Substitutions in an antibody Fv against a carboxypeptidase-like regulatory domain-containing protein

The target was a carboxypeptidase-like regulatory domain-containing protein from Aeoliella straminimaris, or possibly one domain of it.

Target sequence: MNRPGFSRLAFSMAAALLLSGCSTSDPMAVVTGVVTVGTTPVGPCSVQFHPVGGGRPIATTTEGEGSYQIALPPGTYNVVVRPSVHLPEGWKEGDPVPDPPVAVPKDYTQATTTKLQVKVEQPQDFTKDLQM

Starting Fv: VH: QVQLQESGPGLVKPSQTLSLTCTVSGDSINKYNWNWIRQPPGKGLEYIGYIYIDGSTNYNPSLKSRVTISRDTSKNQFSLKLSSVTAADTAVYYCASGTLKYWGQGTLVTVSS VL: DVVMTQTPLSLPVTLGQPASISCKSSQSLLSDKGYLFVNWFQQRPGQSPKRLISLGFTRDSGVPDRFSGSGSGTDFTLKISRVEAEDVGVYYCWQALKAPRTFGQGTKLEIK

In silico complex, binder last:
Amino acid sequence: MNRPGFSRLAFSMAAALLLSGCSTSDPMAVVTGVVTVGTTPVGPCSVQFHPVGGGRPIATTTEGEGSYQIALPPGTYNVVVRPSVHLPEGWKEGDPVPDPPVAVPKDYTQATTTKLQVKVEQPQDFTKDLQM
Amino acid sequence: QVQLQESGPGLVKPSQTLSLTCTVSGDSINKYNWNWIRQPPGKGLEYIGYIYIDGSTNYNPSLKSRVTISRDTSKNQFSLKLSSVTAADTAVYYCASGTLKYWGQGTLVTVSS
Amino acid sequence: DVVMTQTPLSLPVTLGQPASISCKSSQSLLSDKGYLFVNWFQQRPGQSPKRLISLGFTRDSGVPDRFSGSGSGTDFTLKISRVEAEDVGVYYCWQALKAPRTFGQGTKLEIK
């Protein structure tokens, strides 16, 4: 990327790109791992990364083997795990949301009580398993 | 596997009633709520209404005076009737399951003299 | 009626880059169990809509893991982490918490 034709990386990611697009030029870490209760992988679940200090959470899902992958900017995140749930085909407005088939400890289902935390210090990929 | 297929006339004259049927296969119609949705050419999806398992209905208020959704459990079908049509009712009409997981392929209905 | 407002209405994206589609509701769609009563649909050219995400976060079976949902009360986002050629189409948000059930206007995703 330091070739003259594409300019020094300063480069197509210059201030104009940073101002116009943000998301394509934002430094990110790809974080991967496995979500478990004890040693048992859990899925399918939603895995939600709530920035400490506020802001919009970023989410991904696990599969049945508990694996997840997400791109995160640098920051500290409280991690919420919610079992995936689908409304039954006969669900009517006002009906309760069904209980999920997969059990996740209650404290990990809310940002205010979760003990799971991920810190992204640099935009460099890493593995972080999440044990509940 | 639930499968849905719309059927009915592709051309309807103004002021007439548009009548469509959705045939359901792969499961009993009595286990689901059912929806009708439409899409005018080149435009977005517009919700028409639905029928609950208990037979009660809920309609888009903008269409409510002209819409009837019903079902026939013996044929495993549900249907849409839209009265007093105009050219503005020209659209692709879709039937879908209660959570919109299963969709028919859609059928174009043109309202024209 | 709950109004669902999508932005942008047109979204040109370079292959391999992320895409983000916003939907805002005129009323909260948050349940007491922390689920968001918003679903996301993909309509490829010439096809019926296909459900991607339900209850704000739950990816349907067979939907690639590059699709994810997020949001809070009245703000919802569909993200595609790396856009592929097959992702071309129109994306809709939809709510069923309050009758009548309503769609957003759609966001047309195109490869530029």

Residues are numbered sequentially along each chain, without an antibody numbering scheme. None of these antibodies was made or assayed, and all structures and binding effects are predictions.

The target's site combined a strand surface, including S46, T61 and R82, with a long loop from S84 to P100. This loop mixed hydrophobic residues (V85, L87, W91, V97) with charged ones (E89, K92, E93, D99). In the starting model, VH engaged the middle of the loop, while VL spanned both loop and strands. Each variant was compared with the parent sequence, meaning the best design up to that point.

1. VH N33T and D54Y were combined with VL S54T and L97K, and predicted affinity was higher. VH T33 preserved the asparagine's hydrogen bonds to the backbone of target E89, G90 and W91, whereas VH Y54 gave up a salt bridge to target K92. VL T54 lost a hydrogen bond to target H86, and VL position 97 still only grazed target E93. Elsewhere, VH K31 gained a backbone hydrogen bond to target G90, but VH T99 lost its bonds to target E89. These mixed changes did not explain the gain. All four substitutions entered the parent sequence.

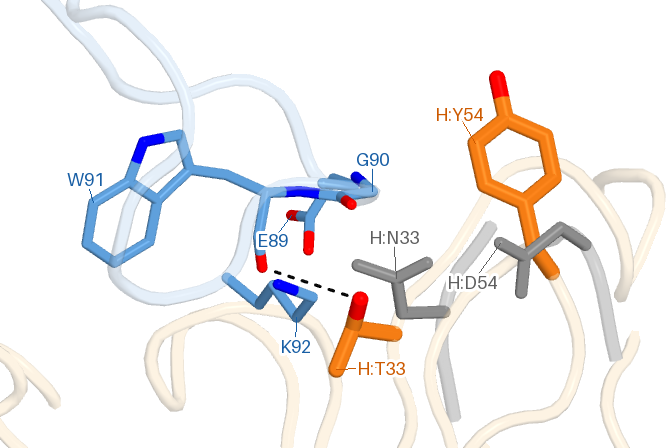
VH N33T and D54Y are shown with target E89, G90, W91 and K92, with old side chains gray, new ones orange and target residues blue. Dashes in these pictures mark polar contacts in a single prediction; the discussion ignores those that don't recur across predictions.

2. VL G34S with VL L55R was computed to be strongly unfavorable, and the pair was discarded. No reliable pose emerged. In the parent sequence, VL G34 lay at the edge of target R82 and VL L55 rested against target V85 and L87. Placing a charge on that hydrophobic patch was plausibly costly, though the serine may also have contributed.

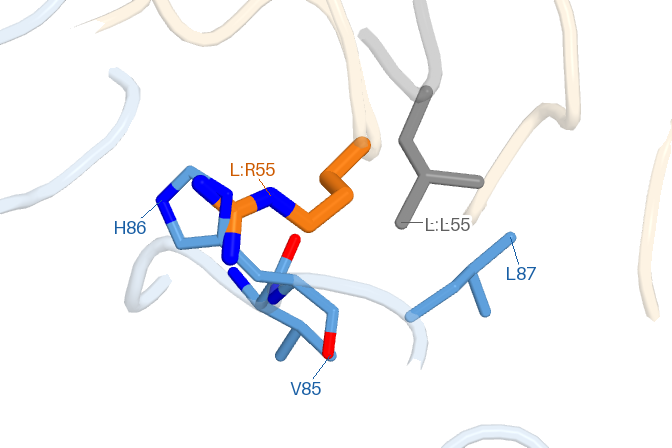
VL L55R is overlaid on the parent pose beside target V85, H86 and L87.

3. VL T58V alone was predicted to strengthen binding and was carried forward. Valine packed against target S84 and H86 just as threonine had, and VL S22 gained a hydrogen bond to target R56. Exchanging a hydroxyl for a methyl group preserves shape, so the benefit may have come from burying a less polar side chain in the same space.

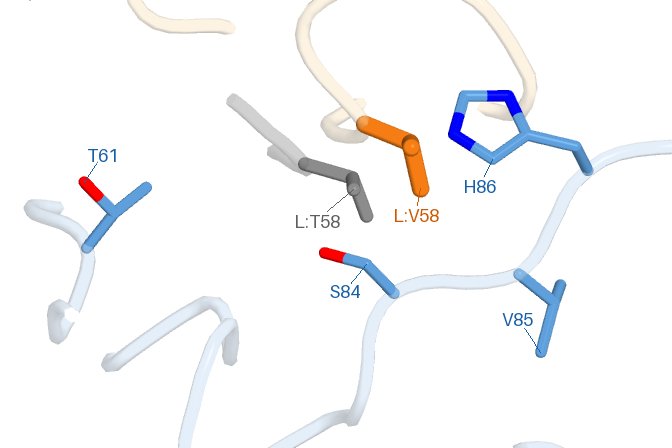
VL T58V is shown with target T61, S84, V85 and H86.

4. With VH K31N and VL F57Q, predicted binding was much weaker, and the parent sequence stood. The Fv adopted a different pose, in which VH N31 lay against target S84 instead of bonding to the G90 backbone. VL Q57 made no lasting contact where phenylalanine had packed against target S46 and R82. Either substitution could have driven the rearrangement.

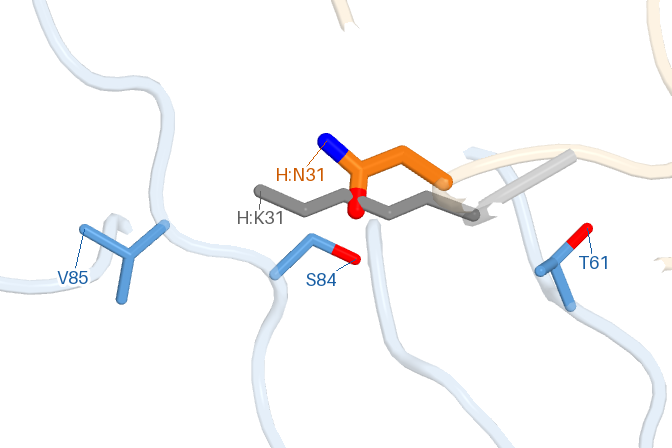
VH K31N appears near target T61, S84 and V85, with the earlier binder overlaid on the new pose.

5. VH T99K and VL F57L together were predicted to destabilize the complex severely and were dropped. The variant could not be placed with confidence, leaving only the old contacts as a guide. VH T99 had leaned on target W91, where a long, charged lysine may have fitted poorly, and VL F57 had covered target S46 and R82.

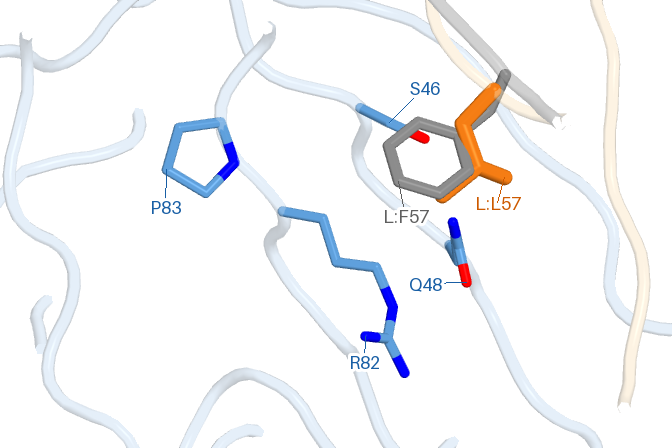
VL F57L is overlaid on the parent pose with target S46, Q48, R82 and P83.

6. After the single substitution VL A96L, predicted affinity was far lower, so alanine stayed. It had scarcely reached target W91 and E93, whereas leucine packed against W91. However, the pose shifted, and VH lost hydrogen bonds to the target backbone at G90 and W91, along with VH Y50's packing against target K92. In this setting, the added bulk apparently displaced more useful contacts than it created.

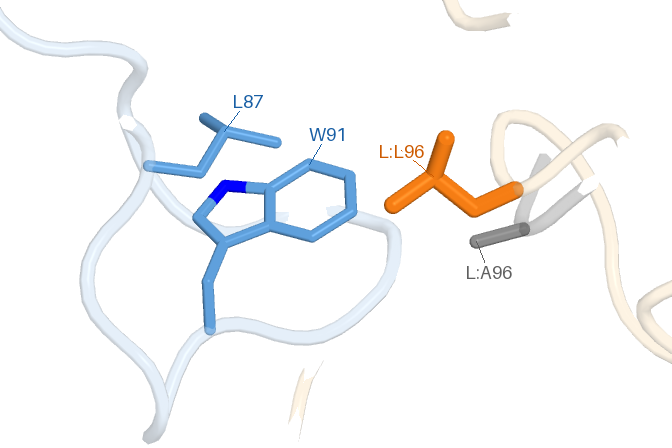
VL A96L is shown beside target L87 and W91.

7. Pairing VH Y50Q with VL Y35R was predicted to weaken binding greatly, and neither was kept. The model gave no dependable pose. VH Y50 had packed against target K92 and E93 and hydrogen-bonded to E93, while VL Y35 had covered target V85 and V97 and bonded to the P83 backbone. Flexible polar side chains probably could not replace the broad surfaces of these rings.

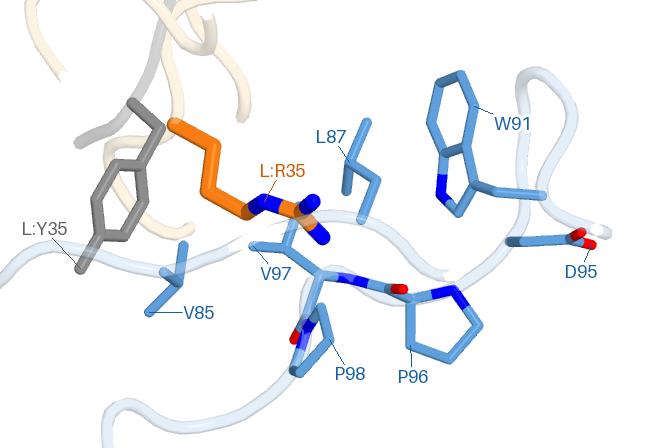
VL Y35R is overlaid on the parent pose near target V85, L87, W91 and V97.

8. VL G56D with VL F57L was computed to be favorable, and both joined the parent sequence. Where glycine had made no stable contact, VL D56 packed against target R82 and formed a salt bridge with it. VL L57 exchanged the ring's packing for a backbone hydrogen bond to target S46. The pose shifted, bringing VH Y52 against target D95 and returning VH T99 to target L87 and E89, while VH K31 lost its bond to target G90. Charge pairing was a likely contributor, although the aspartate was not introduced alone.

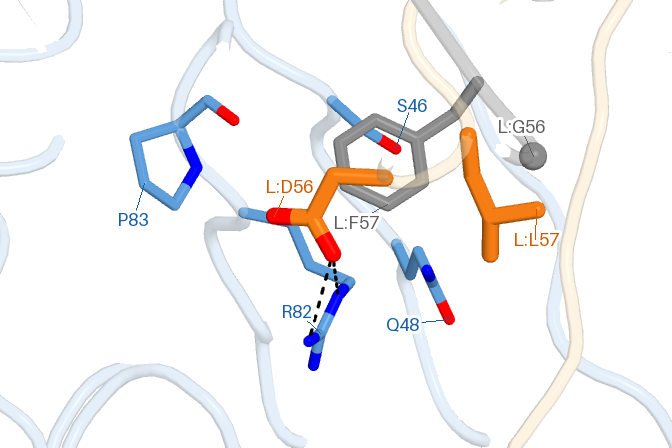
VL G56D and F57L are shown with target S46, Q48, R82 and P83.

9. VH T99N and VL T54S left predicted affinity essentially unchanged, and the parent sequence was retained. VH N99 kept the hydrogen bonds and packing with target E89, though it no longer packed against L87. Neither residue at VL position 54 contacted the target consistently. Both positions seemed to tolerate these exchanges between small polar side chains.

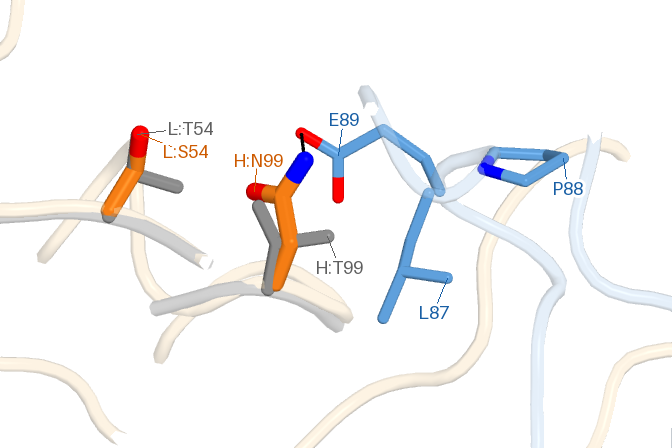
VH T99N and VL T54S are shown with target L87, P88 and E89.

10. For VL G34E with VL R59T, predicted binding was far weaker, and the variant was set aside. VL E34 kept glycine's backbone hydrogen bond to target R82 and added a bond to Q110. VL T59, however, hardly reached target T61, which arginine had held through both packing and hydrogen bonds. Loosening this attachment to the strands may have outweighed the new contact.

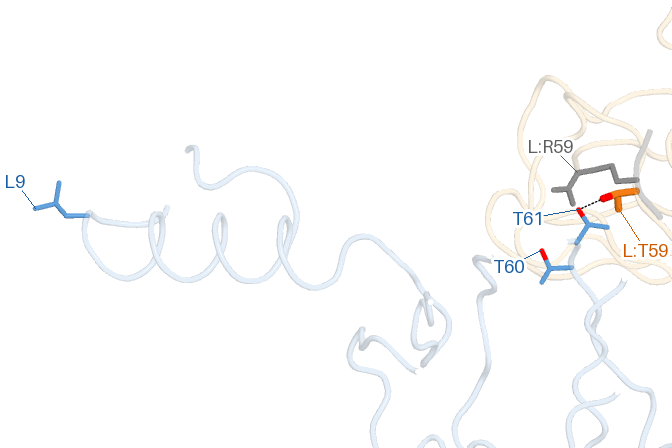
VL R59T appears with target L9, T60 and T61.

11. The combination of VH Y52N and VL L36Y was computed to be highly unfavorable and was not adopted. VH Y52 had packed against target K92 and D95 and hydrogen-bonded to D95, but the shorter asparagine merely brushed K92. VL Y36 lay against target R82 as leucine had. The pose shifted and other VH bonds to the loop disappeared, suggesting that the lost ring had helped seat VH.

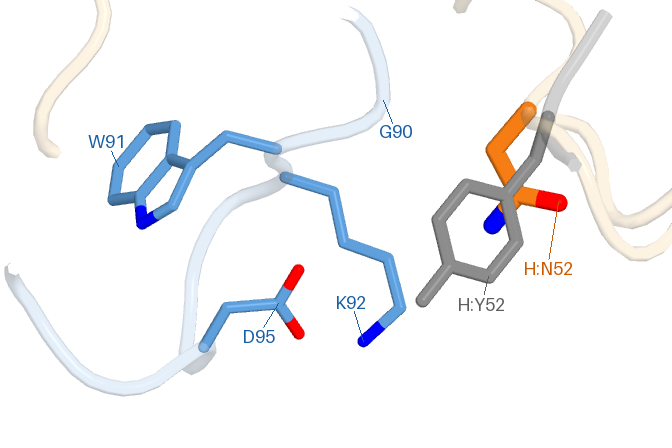
VH Y52N is shown with target G90, W91, K92 and D95.

12. VH I53V, together with VL T54S, D56G and A96I, was predicted to destabilize the complex markedly, so all four were dropped. VH V53 still touched target G90, VL S54 gained a hydrogen bond to target H86, and VL I96 added packing against target L87 and W91. Against that, VL G56 forfeited the salt bridge to target R82, and VH T33 lost its bond to target W91. The missing charge or crowding by the branched isoleucine could have been responsible.

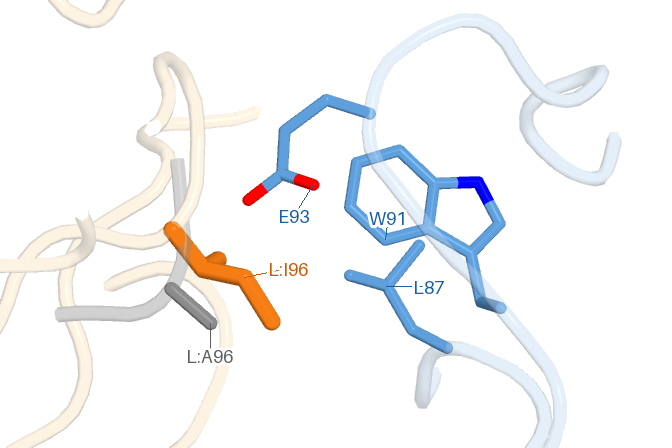
VL A96I is shown beside target L87, W91 and E93.

13. With VL A96L and VL K97L, predicted binding was stronger, and this variant became the parent sequence. VL L96 packed against target W91, while VL L97, restored to its starting identity, remained at the fringe of target E93. Unlike in variant 6, VH T33 kept its bond to target W91 and VH Y50 its packing against target K92. The pose reached in variant 8, or the neighboring substitution, may have let leucine fit against the tryptophan.

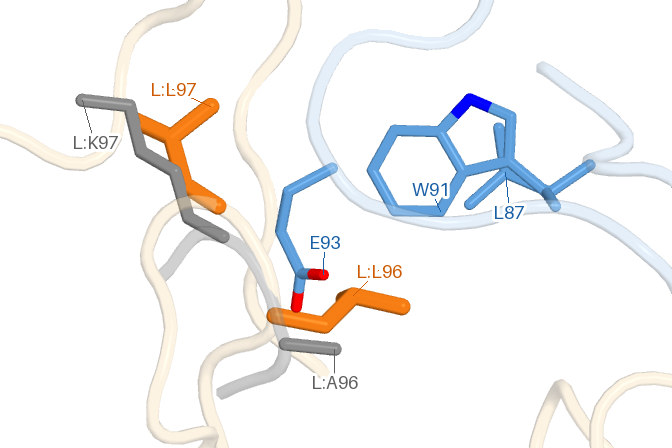
VL A96L and K97L appear with target L87, W91 and E93.

14. VH K31N plus VL K98Y gave much lower predicted affinity and was rejected. VH position 31 only skimmed target E89 and G90 before and after, and VL Y98 lost a marginal contact with target E93. Those local changes did not account for so large an effect, although hydrogen bonds to target W91 and S46 vanished elsewhere.

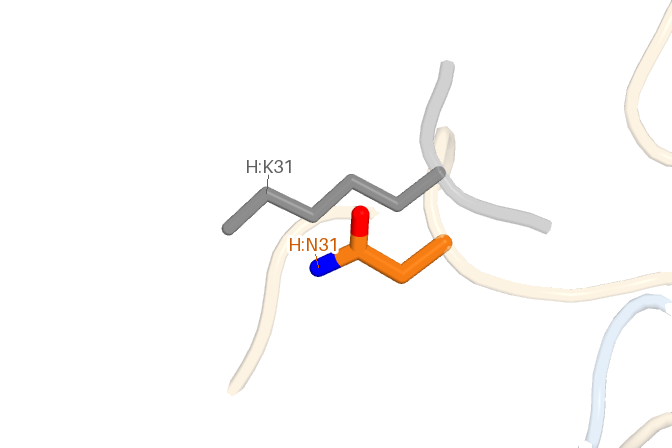
VH K31N is shown with no target residue close enough to be drawn.

15. Introducing VH Y32N and VL G34Q was predicted to weaken binding sharply, and the parent sequence was unchanged. VH N32 kept contact with target E89 and added hydrogen bonds to E89 and G90. Yet VL Q34 traded the backbone bond to target R82 for packing against K106, and VH T33 lost its bonds to target E89 and W91. The new polar contacts apparently did not compensate for the established ones.

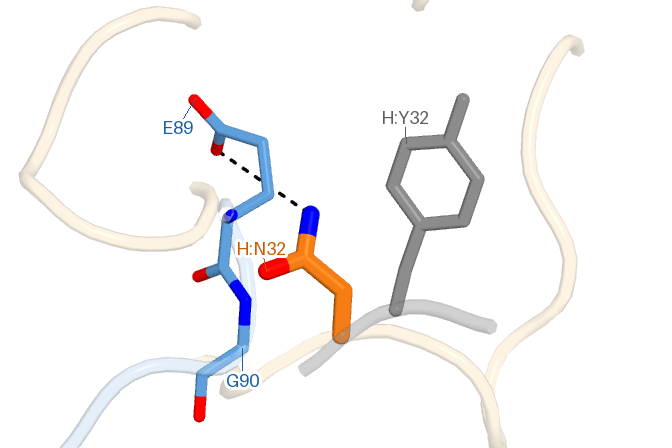
VH Y32N is shown next to target E89 and G90.

16. VH Y52R with VL V58Y was computed to be very unfavorable and went no further. VH R52 formed a salt bridge with target D95 but also brought a positive charge close to target K92. VL Y58 only grazed target S84, where valine had nestled against C45, S46 and S84. Charge repulsion and an oversized ring were both plausible causes.

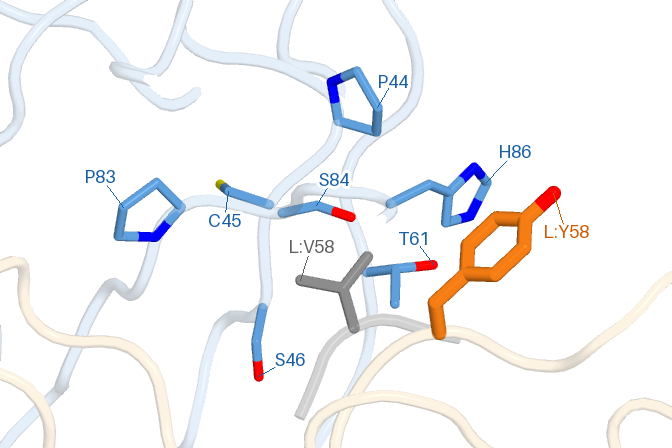
VL V58Y is shown among target residues including C45, S46, S84 and H86.

17. When VH Y50F was paired with VL K33F, predicted binding was much weaker, and neither was retained. VH F50 still packed against target K92 but, lacking the hydroxyl, lost the hydrogen bond to E93. VL F33 lost both the lysine's salt bridge to target D99 and its bond to the V97 backbone. Each substitution removed a partner for an acidic loop residue, which probably contributed to the decline.

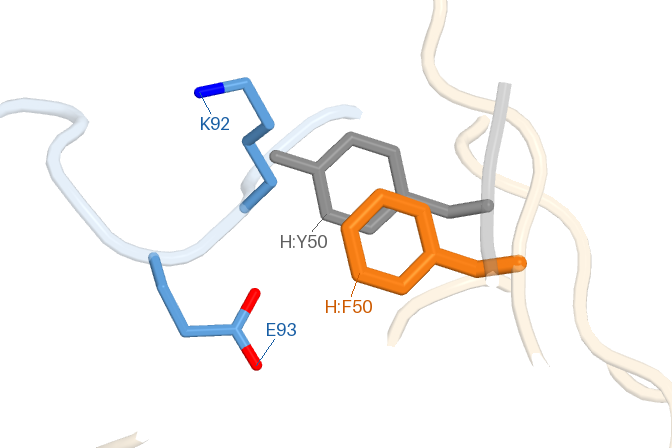
VH Y50F is shown with target K92 and E93.

The best design overall was variant 13, which carried VH N33T and D54Y with VL S54T, G56D, F57L, T58V and A96L. Its predicted binding was far stronger than that of the starting Fv, and its interface was modelled with confidence.

Final Fv: VH: QVQLQESGPGLVKPSQTLSLTCTVSGDSINKYTWNWIRQPPGKGLEYIGYIYIYGSTNYNPSLKSRVTISRDTSKNQFSLKLSSVTAADTAVYYCASGTLKYWGQGTLVTVSS VL: DVVMTQTPLSLPVTLGQPASISCKSSQSLLSDKGYLFVNWFQQRPGQSPKRLITLDLVRDSGVPDRFSGSGSGTDFTLKISRVEAEDVGVYYCWQLLKAPRTFGQGTKLEIK

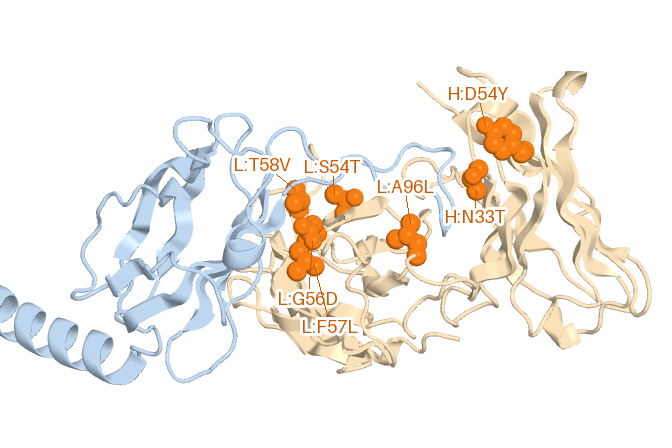
The whole final complex is shown with the target pale blue, the binder pale orange and side chains that differ from the start as orange spheres.

Along the target's charged loop, the predictions favored specific polar partners. Small residues at VH 33 and 97 to 99 hydrogen-bonded to target E89 and the adjacent backbone, while tyrosines at VH 50 and 52 packed against target K92 and bonded to E93 and D95. Basic VL K33 and R101 paired with target D99 and E93, respectively. The loop's hydrophobic residues were best matched by aromatic or aliphatic side chains at VL 35, 37 and 55, with leucine at VL 96 favored only in a suitable sequence context.

On the strands, the predictions favored an aspartate at VL 56 facing target R82, a compact nonpolar residue at VL 58 and arginine at VL 59 against target T61. They disfavored variants that put charge on the hydrophobic patch, placed arginine beside target K92, removed interface tyrosines or replaced VL G34, although each of these cautions came from substitutions made in combination.